# Substitutions in a minibinder against a bacterial DUF4258 protein

The starting design was a helical minibinder of 67 residues, modelled with its second and third helices against a bacterial DUF4258 domain-containing protein. Every structure and outcome here was computed, and none comes from a binding measurement.

Target sequence: MSFYISRHAAEKLQQRRIPEDLLDAVLQNPQQIIDDSDGAKIYQSQVLFPNGKLYLLRAVVYERTQPLIVSMVYKTTQISRYWRSE

Starting design: MSEEERILRAAEAFLEEAVRRNPGMTEPEAGLLFVLEAERLARGLDSDAFPRLAIRRFNRWAERRAQ

Backbone model:
Amino acid sequence: MSFYISRHAAEKLQQRRIPEDLLDAVLQNPQQIIDDSDGAKIYQSQVLFPNGKLYLLRAVVYERTQPLIVSMVYKTTQISRYWRSE
Amino acid sequence: MSEEERILRAAEAFLEEAVRRNPGMTEPEAGLLFVLEAERLARGLDSDAFPRLAIRRFNRWAERRAQ
């Protein structure tokens, strides 16, 4: 499955210091995929970052295009806020 | 009208011409083309809302086309 990283998402990767290899891992093998609005999905995984901290890495993916489009990326320590139990 | 809306209207007009010239264009191809043009026109725009607005605009276009 191939992904186009939108210009906006690429800017957020730099601003938020999210390594591209960690994003690629989430896109290729997400631990959870959650429905989002407007037909998008959230691909997310709990990921250990290089600073030794655990974050939930979340990517907004639009799946109706070829390649798929990553429109937004961010990380958070507030894992329980977003993590689906089932 | 907002700058985001003006850009997305222009990107949609570009898409409609492209589809007219290539009637066999699939929806996944049209979606990528729309997003690429929208990004080109939005160069220099600082808007966190723009990506979602673009997706919504394309969804409406695709729904009208399917009817």

On the binder's second helix, Pro28, Leu32, Val35 and Leu36 covered a target surface formed by Tyr4, Thr65, Gln66, Pro67 and Ile69. Binder Glu39 hydrogen-bonded to the target's Tyr4 and Arg7 backbone, and Asp48, in the following loop, paired with target Lys12.

On the third helix, Pro51 rested on target His8, while Ile55, Phe58 and Asn59 gathered around target Tyr62. Binder Arg52 and Arg56 formed salt bridges with target Asp38.

## 1. Arg43 to Asp

Changing binder Arg43 to Asp was predicted to improve binding. This loop arginine had only grazed target Arg7, another positive side chain, whereas the aspartate formed a salt bridge with it. Exchanging like charges for opposite ones probably explains the gain, although binder Arg52 also added contacts with target Ser37 and Asp38. The mutant became the running best.

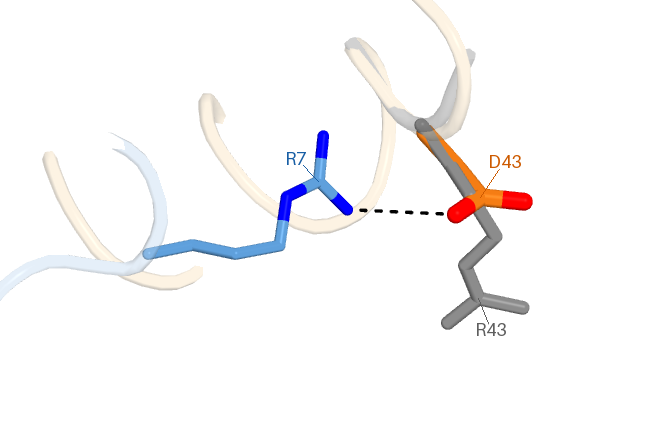
Arg43 to Asp beside target Arg7, with the old side chain in gray, the new one in orange and the target in blue. The close-ups each come from a single predicted structure, whose polar contacts are dashed; the discussion ignores those that don't recur across predictions.

## 2. Asn59 to Glu and Ala62 to Gln

Together, Asn59 to Glu and Ala62 to Gln in the binder's third helix were predicted to be very damaging. Asn59 had hydrogen-bonded to the target's Tyr62, Arg64 and Asp38 backbone. Glutamate kept the tyrosine bond and formed a salt bridge with Arg64, but lost the backbone bond. Binder Arg52 also lost its salt bridge to target Asp38, and binder position 62 stayed marginal. An added negative charge near Asp38 may have been unwelcome in this setting, but the two effects were not separated.

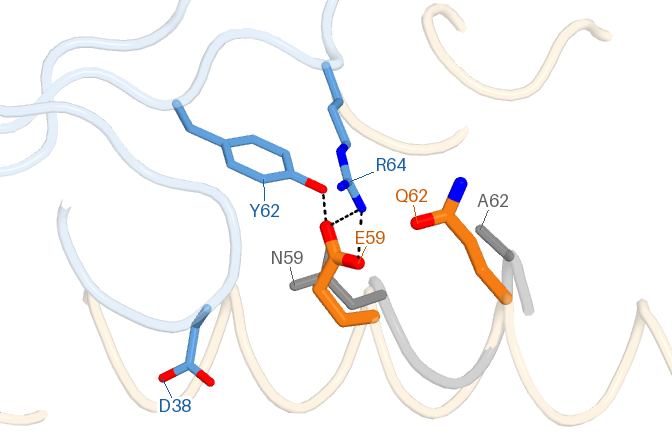
Asn59 to Glu and Ala62 to Gln, with target Asp38, Tyr62 and Arg64.

## 3. Ile55 to Leu, Ala62 to Gln and Ala66 to Glu

The mutant combining Ile55 to Leu, Ala62 to Gln and Ala66 to Glu was far inferior by the score. Of these third-helix residues, only Leu55 held steady contacts, reaching target Asp38 and Ala40 as well as Tyr62. Binder Arg52 no longer lay against target Asp38, nor Asn59 against target Tyr62. Such modest shifts do not account for so large a drop.

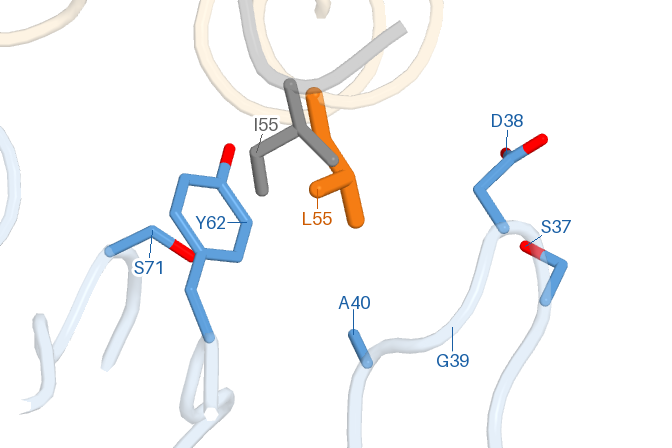
Ile55 to Leu among target residues including Asp38, Ala40 and Tyr62.

## 4. Pro28 to Glu and Asn59 to Glu

Pairing Pro28 to Glu with Asn59 to Glu in the binder was predicted to impair binding severely. Early in the second helix, Glu28 still lay against target Thr65 and Gln66 and reached Arg64, but the backbone hydrogen bond to Gln66 disappeared. Glu59 again gained a salt bridge to target Arg64 and lost the bond to the Asp38 backbone. This mutant alone could not show which substitution was responsible.

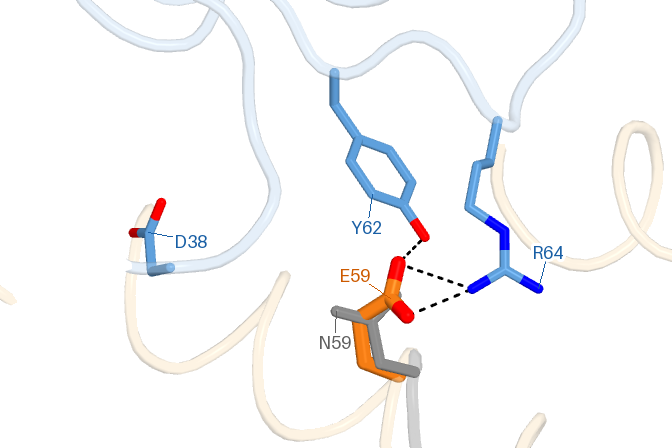
Asn59 to Glu, with target Asp38, Tyr62 and Arg64.

## 5. Arg9 to Ala and Pro28 to Ala

The binder substitutions Arg9 to Ala and Pro28 to Ala were predicted to be tolerated, with no real change, and the running best was retained. Position 9, on the first helix, had no lasting target contact in either form. Ala28 preserved the packing against target Thr65 and Gln66 without the backbone hydrogen bond, suggesting that neither that bond nor the proline ring was essential.

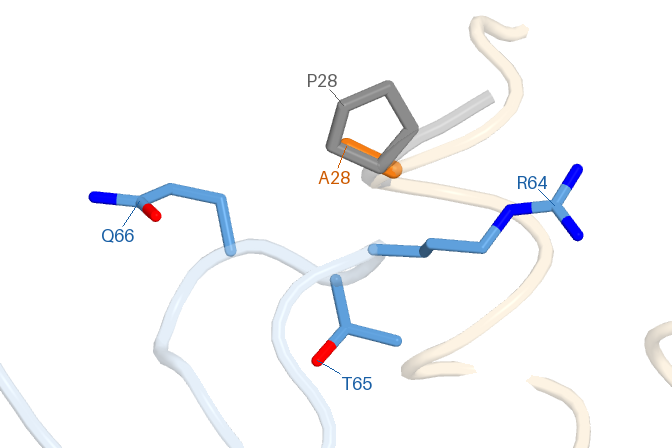
Pro28 to Ala beside target Arg64, Thr65 and Gln66.

## 6. Pro28 to Glu

On its own, binder Pro28 to Glu was predicted to be highly damaging. Contact with target Thr65 and Gln66 persisted and the backbone bond was lost, just as with alanine, so the missing bond is a poor explanation. More plausibly, a long, charged side chain was costly to hold against this target loop. The substitution could by itself account for the decline in mutant 4.

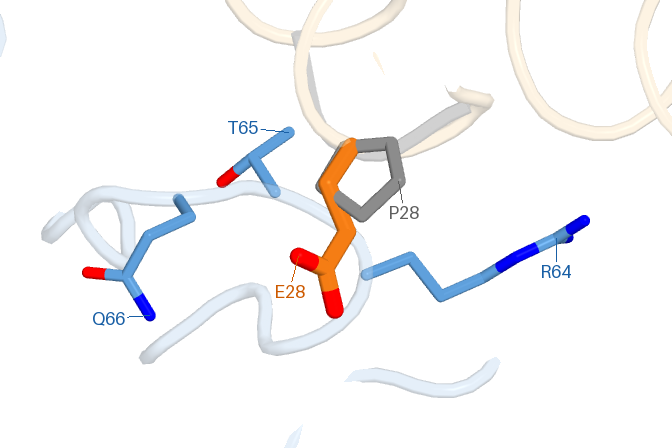
Pro28 to Glu beside target Arg64, Thr65 and Gln66.

## 7. Asp48 to Pro

Changing binder Asp48 to Pro gave a mutant far inferior by the score. The aspartate had formed a salt bridge with target Lys12, while proline found no stable partner. Losing the charge pair is a likely cause, though proline's restricted backbone may also have strained the loop leading into the third helix.

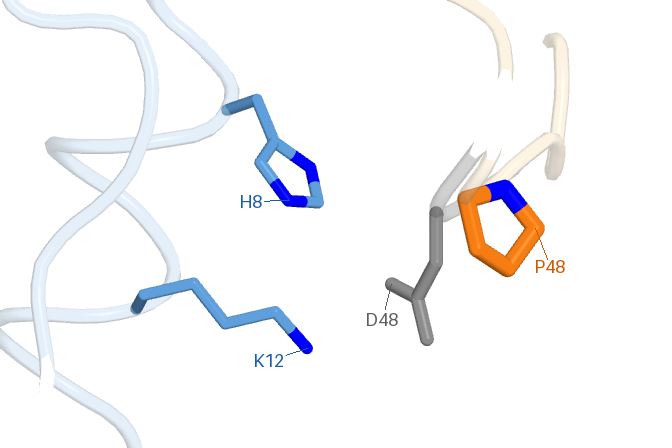
Asp48 to Pro, with target His8 and Lys12.

## 8. Glu29 to Lys, Val35 to Phe and Ala62 to Gln

The combination of Glu29 to Lys, Val35 to Phe and Ala62 to Gln in the binder was predicted to be advantageous. On the second helix, Val35 had touched only target Ile69, whereas the larger phenylalanine spanned Tyr62, Thr65 and Ile69. Binder Lys29 made no steady contact, and Gln62 only brushed the target. Broader nonpolar packing by the ring is the likeliest contributor, although it was not tested alone. All three substitutions were carried forward.

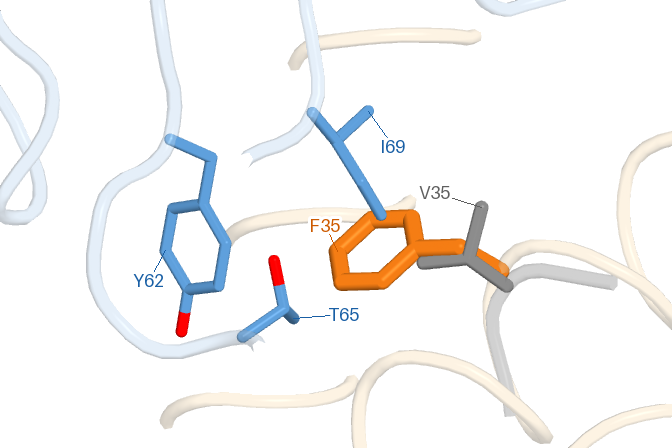
Val35 to Phe, with target Tyr62, Thr65 and Ile69.

## 9. Ser47 to Met, Arg52 to Met and Asn59 to Met

Introducing Ser47 to Met, Arg52 to Met and Asn59 to Met into the binder was predicted to impair binding. Arg52 had formed salt bridges with target Asp36 and Asp38 and a hydrogen bond with Ser37, and methionine replaced none of them. Met59 lay against target Asp38, Gly39 and Arg64 without asparagine's hydrogen bonds, while loop position 47 lost only a glancing contact. Nonpolar side chains seem to have been a poor exchange on this polar patch.

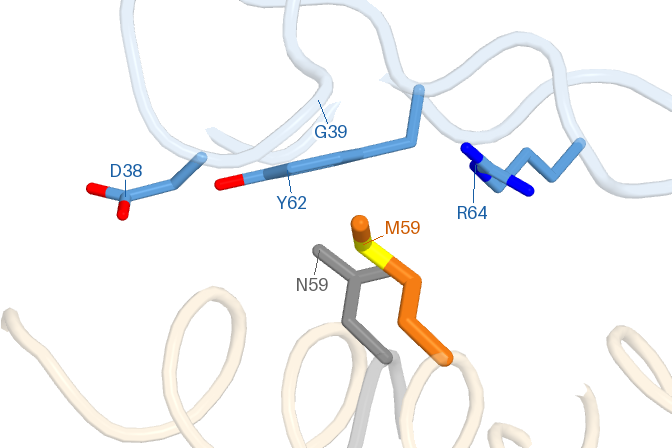
Asn59 to Met, with target Asp38, Gly39, Tyr62 and Arg64.

## 10. Ile55 to Ala and Phe58 to Asn

With Ile55 to Ala and Phe58 to Asn, the binder was far inferior by the score. Both original residues had pressed against target Tyr62, and Ile55 also met target Asp38. The mutant could not be placed reliably, so its contacts are unknown. Shrinking one side chain and making the other polar presumably removed much of the tyrosine's nonpolar cover.

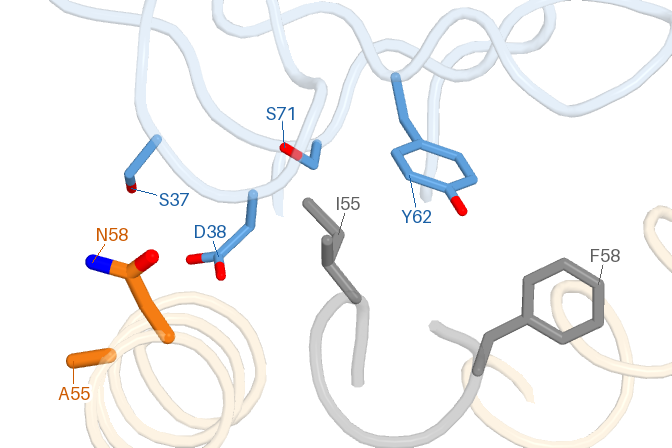
Ile55 to Ala and Phe58 to Asn laid onto the earlier design's pose, with target Ser37, Asp38, Tyr62 and Ser71.

## 11. Pro28 to Gly, Phe34 to Tyr and Ile55 to Leu

Pro28 to Gly, Phe34 to Tyr and Ile55 to Leu in the binder were jointly predicted to impair binding greatly. Gly28 kept only faint contact with the target loop around Thr65 and lost the backbone bond to Gln66. Position 34 stayed out of the interface, and Leu55 kept isoleucine's partners, though binder Arg52 lost its salt bridge to target Asp38. Glycine may have loosened the helix, but Leu55 also appeared in the inferior mutant 3, so either could have contributed.

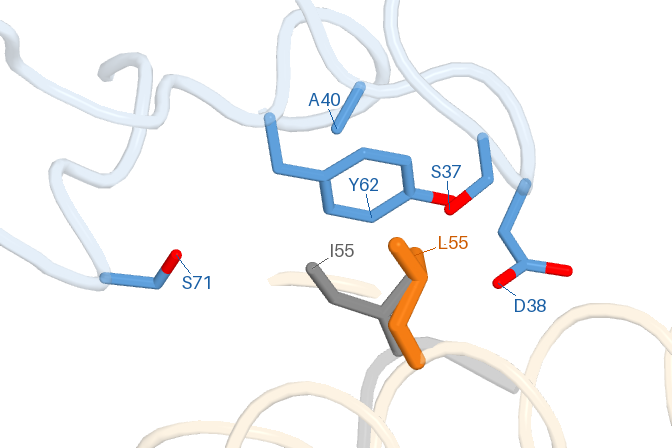
Ile55 to Leu, with target Ser37, Asp38, Ala40, Tyr62 and Ser71.

## 12. Leu32 to Asp

The single binder substitution Leu32 to Asp was predicted to be severely damaging. Leucine had rested on target Pro67, and no dependable binding mode emerged without it. A short, charged side chain would probably lose that nonpolar contact and be costly to bury between the second helix and the target.

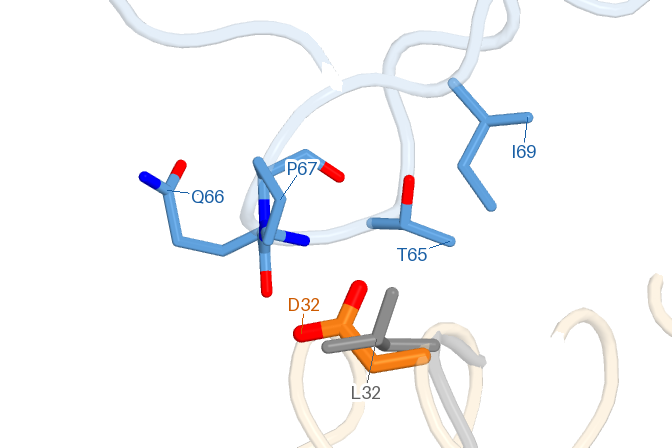
Leu32 to Asp laid onto the earlier design's pose, with target Thr65, Gln66, Pro67 and Ile69.

## 13. Glu39 to Asp, Asn59 to Tyr and Gln62 to Tyr

A binder carrying Glu39 to Asp, Asn59 to Tyr and Gln62 to Tyr was far inferior by the score. Its position on the target was uncertain, leaving only the old contacts as a guide. Aspartate may have been too short for Glu39's hydrogen bonds to the target's Tyr4 and Arg7 backbone. Alternatively, two bulky rings may have crowded target Tyr62 and Arg64, where Asn59 had bonded.

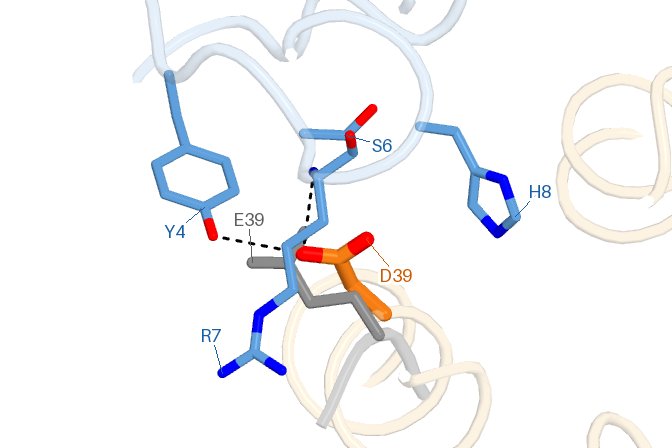
Glu39 to Asp, with target Tyr4, Ser6, Arg7 and His8.

## 14. Phe35 to Leu and Arg52 to Glu

Binder Phe35 to Leu with Arg52 to Glu was predicted to impair binding sharply. Again, no trustworthy complex was obtained. Reversing the charge at position 52 would replace salt bridges to target Asp36 and Asp38 with likely repulsion. Leucine may also have covered less of the surface beneath Phe35, but the shares of the two substitutions are unknown.

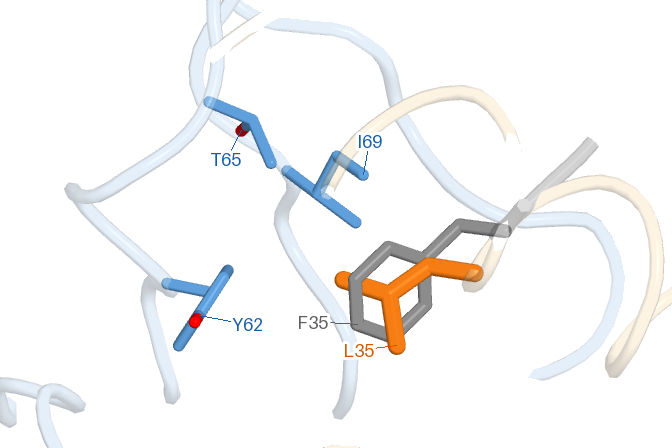
Phe35 to Leu, with target Tyr62, Thr65 and Ile69.

## 15. Phe58 to Val and Asn59 to Glu

The mutant with Phe58 to Val and Asn59 to Glu was superior by the score and became the running best. Val58 still lay against target Tyr62. Glu59 touched target Tyr62 and Asp38, but gave up asparagine's hydrogen bonds and put its charge near that of Asp38, so the local contacts do not explain the gain.

On the second helix, Leu32 gained target Tyr4 and Ile69, and Phe35 exchanged target Tyr62 and Thr65 for Tyr4. The smaller valine may have let the binder settle differently. Glu59 and Gln62, predicted to be damaging together in mutant 2, were now both present, suggesting that their effect depended on their neighbours.

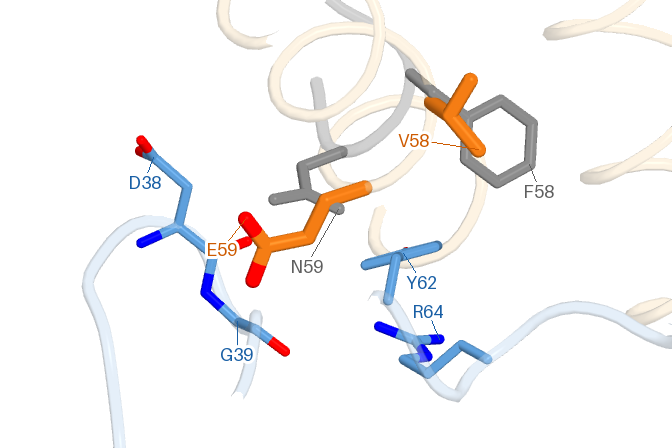
Phe58 to Val and Asn59 to Glu, with target Asp38, Gly39, Tyr62 and Arg64.

## 16. Phe35 to Thr

Changing binder Phe35 to Thr was predicted to be strongly damaging. The ring had covered target Tyr4, Ser6 and Ile69, whereas threonine reached only Ile69. Binder Leu32 also lost target Tyr4, and Ile55 lost target Ile69. New salt bridges elsewhere did not compensate, which supports the inference that a large nonpolar side chain suited this position.

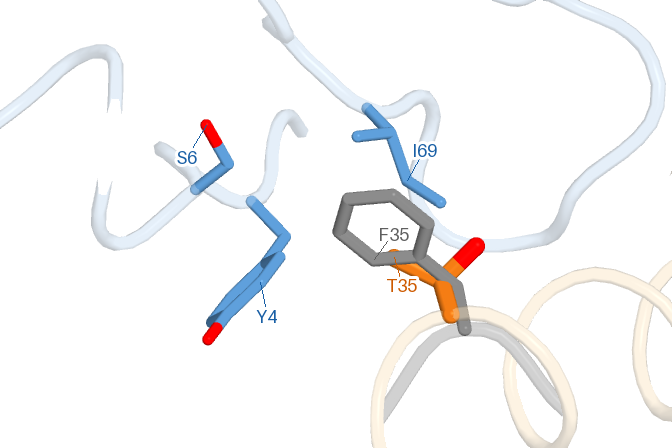
Phe35 to Thr, with target Tyr4, Ser6 and Ile69.

## The final design and what the target wants

Mutant 15 was the best overall and far superior to the start by the score. It carried Glu29 to Lys, Val35 to Phe, Arg43 to Asp, Phe58 to Val, Asn59 to Glu and Ala62 to Gln. In its confidently predicted interface, binder Gln62 hydrogen-bonded to the target's Tyr62 and Arg64 backbone, and binder Glu63 formed a salt bridge with that arginine.

Final design: MSEEERILRAAEAFLEEAVRRNPGMTEPKAGLLFFLEAERLADGLDSDAFPRLAIRRVERWQERRAQ

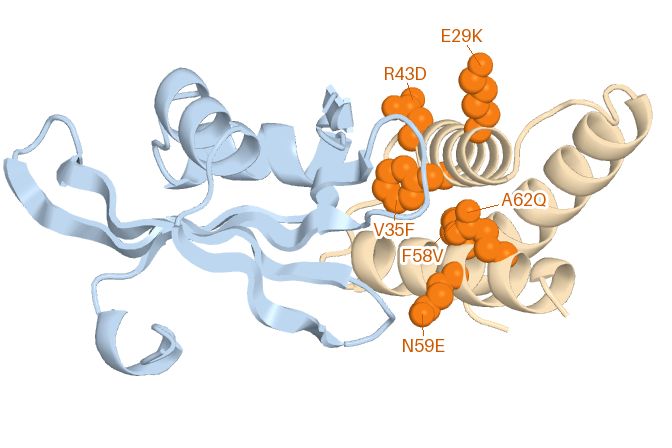
The whole final complex, with the target in pale blue, the binder in pale orange and side chains that differ from the start as orange spheres.

The predictions favored a nonpolar face on the binder's second helix, with leucine at 32 and phenylalanine at 35 over the target's Tyr4, Pro67 and Ile69 patch, and a compact proline or alanine at 28. Against target Tyr62, they favored isoleucine at binder position 55 and a nonpolar residue at 58. Glutamate at 59 was advantageous only in the mutant that also had valine at 58.

Around this packing, they favored complementary charges: binder Asp43 for target Arg7, Asp48 for target Lys12, and Arg52 for the acidic patch at target Asp38. Binder Glu39 kept its hydrogen bonds in the final model, although it was never varied alone.

They disfavored glutamate at binder position 28, aspartate at 32, threonine at 35 and proline at 48, along with combinations that removed the positive charge at 52 or the nonpolar bulk at both 55 and 58.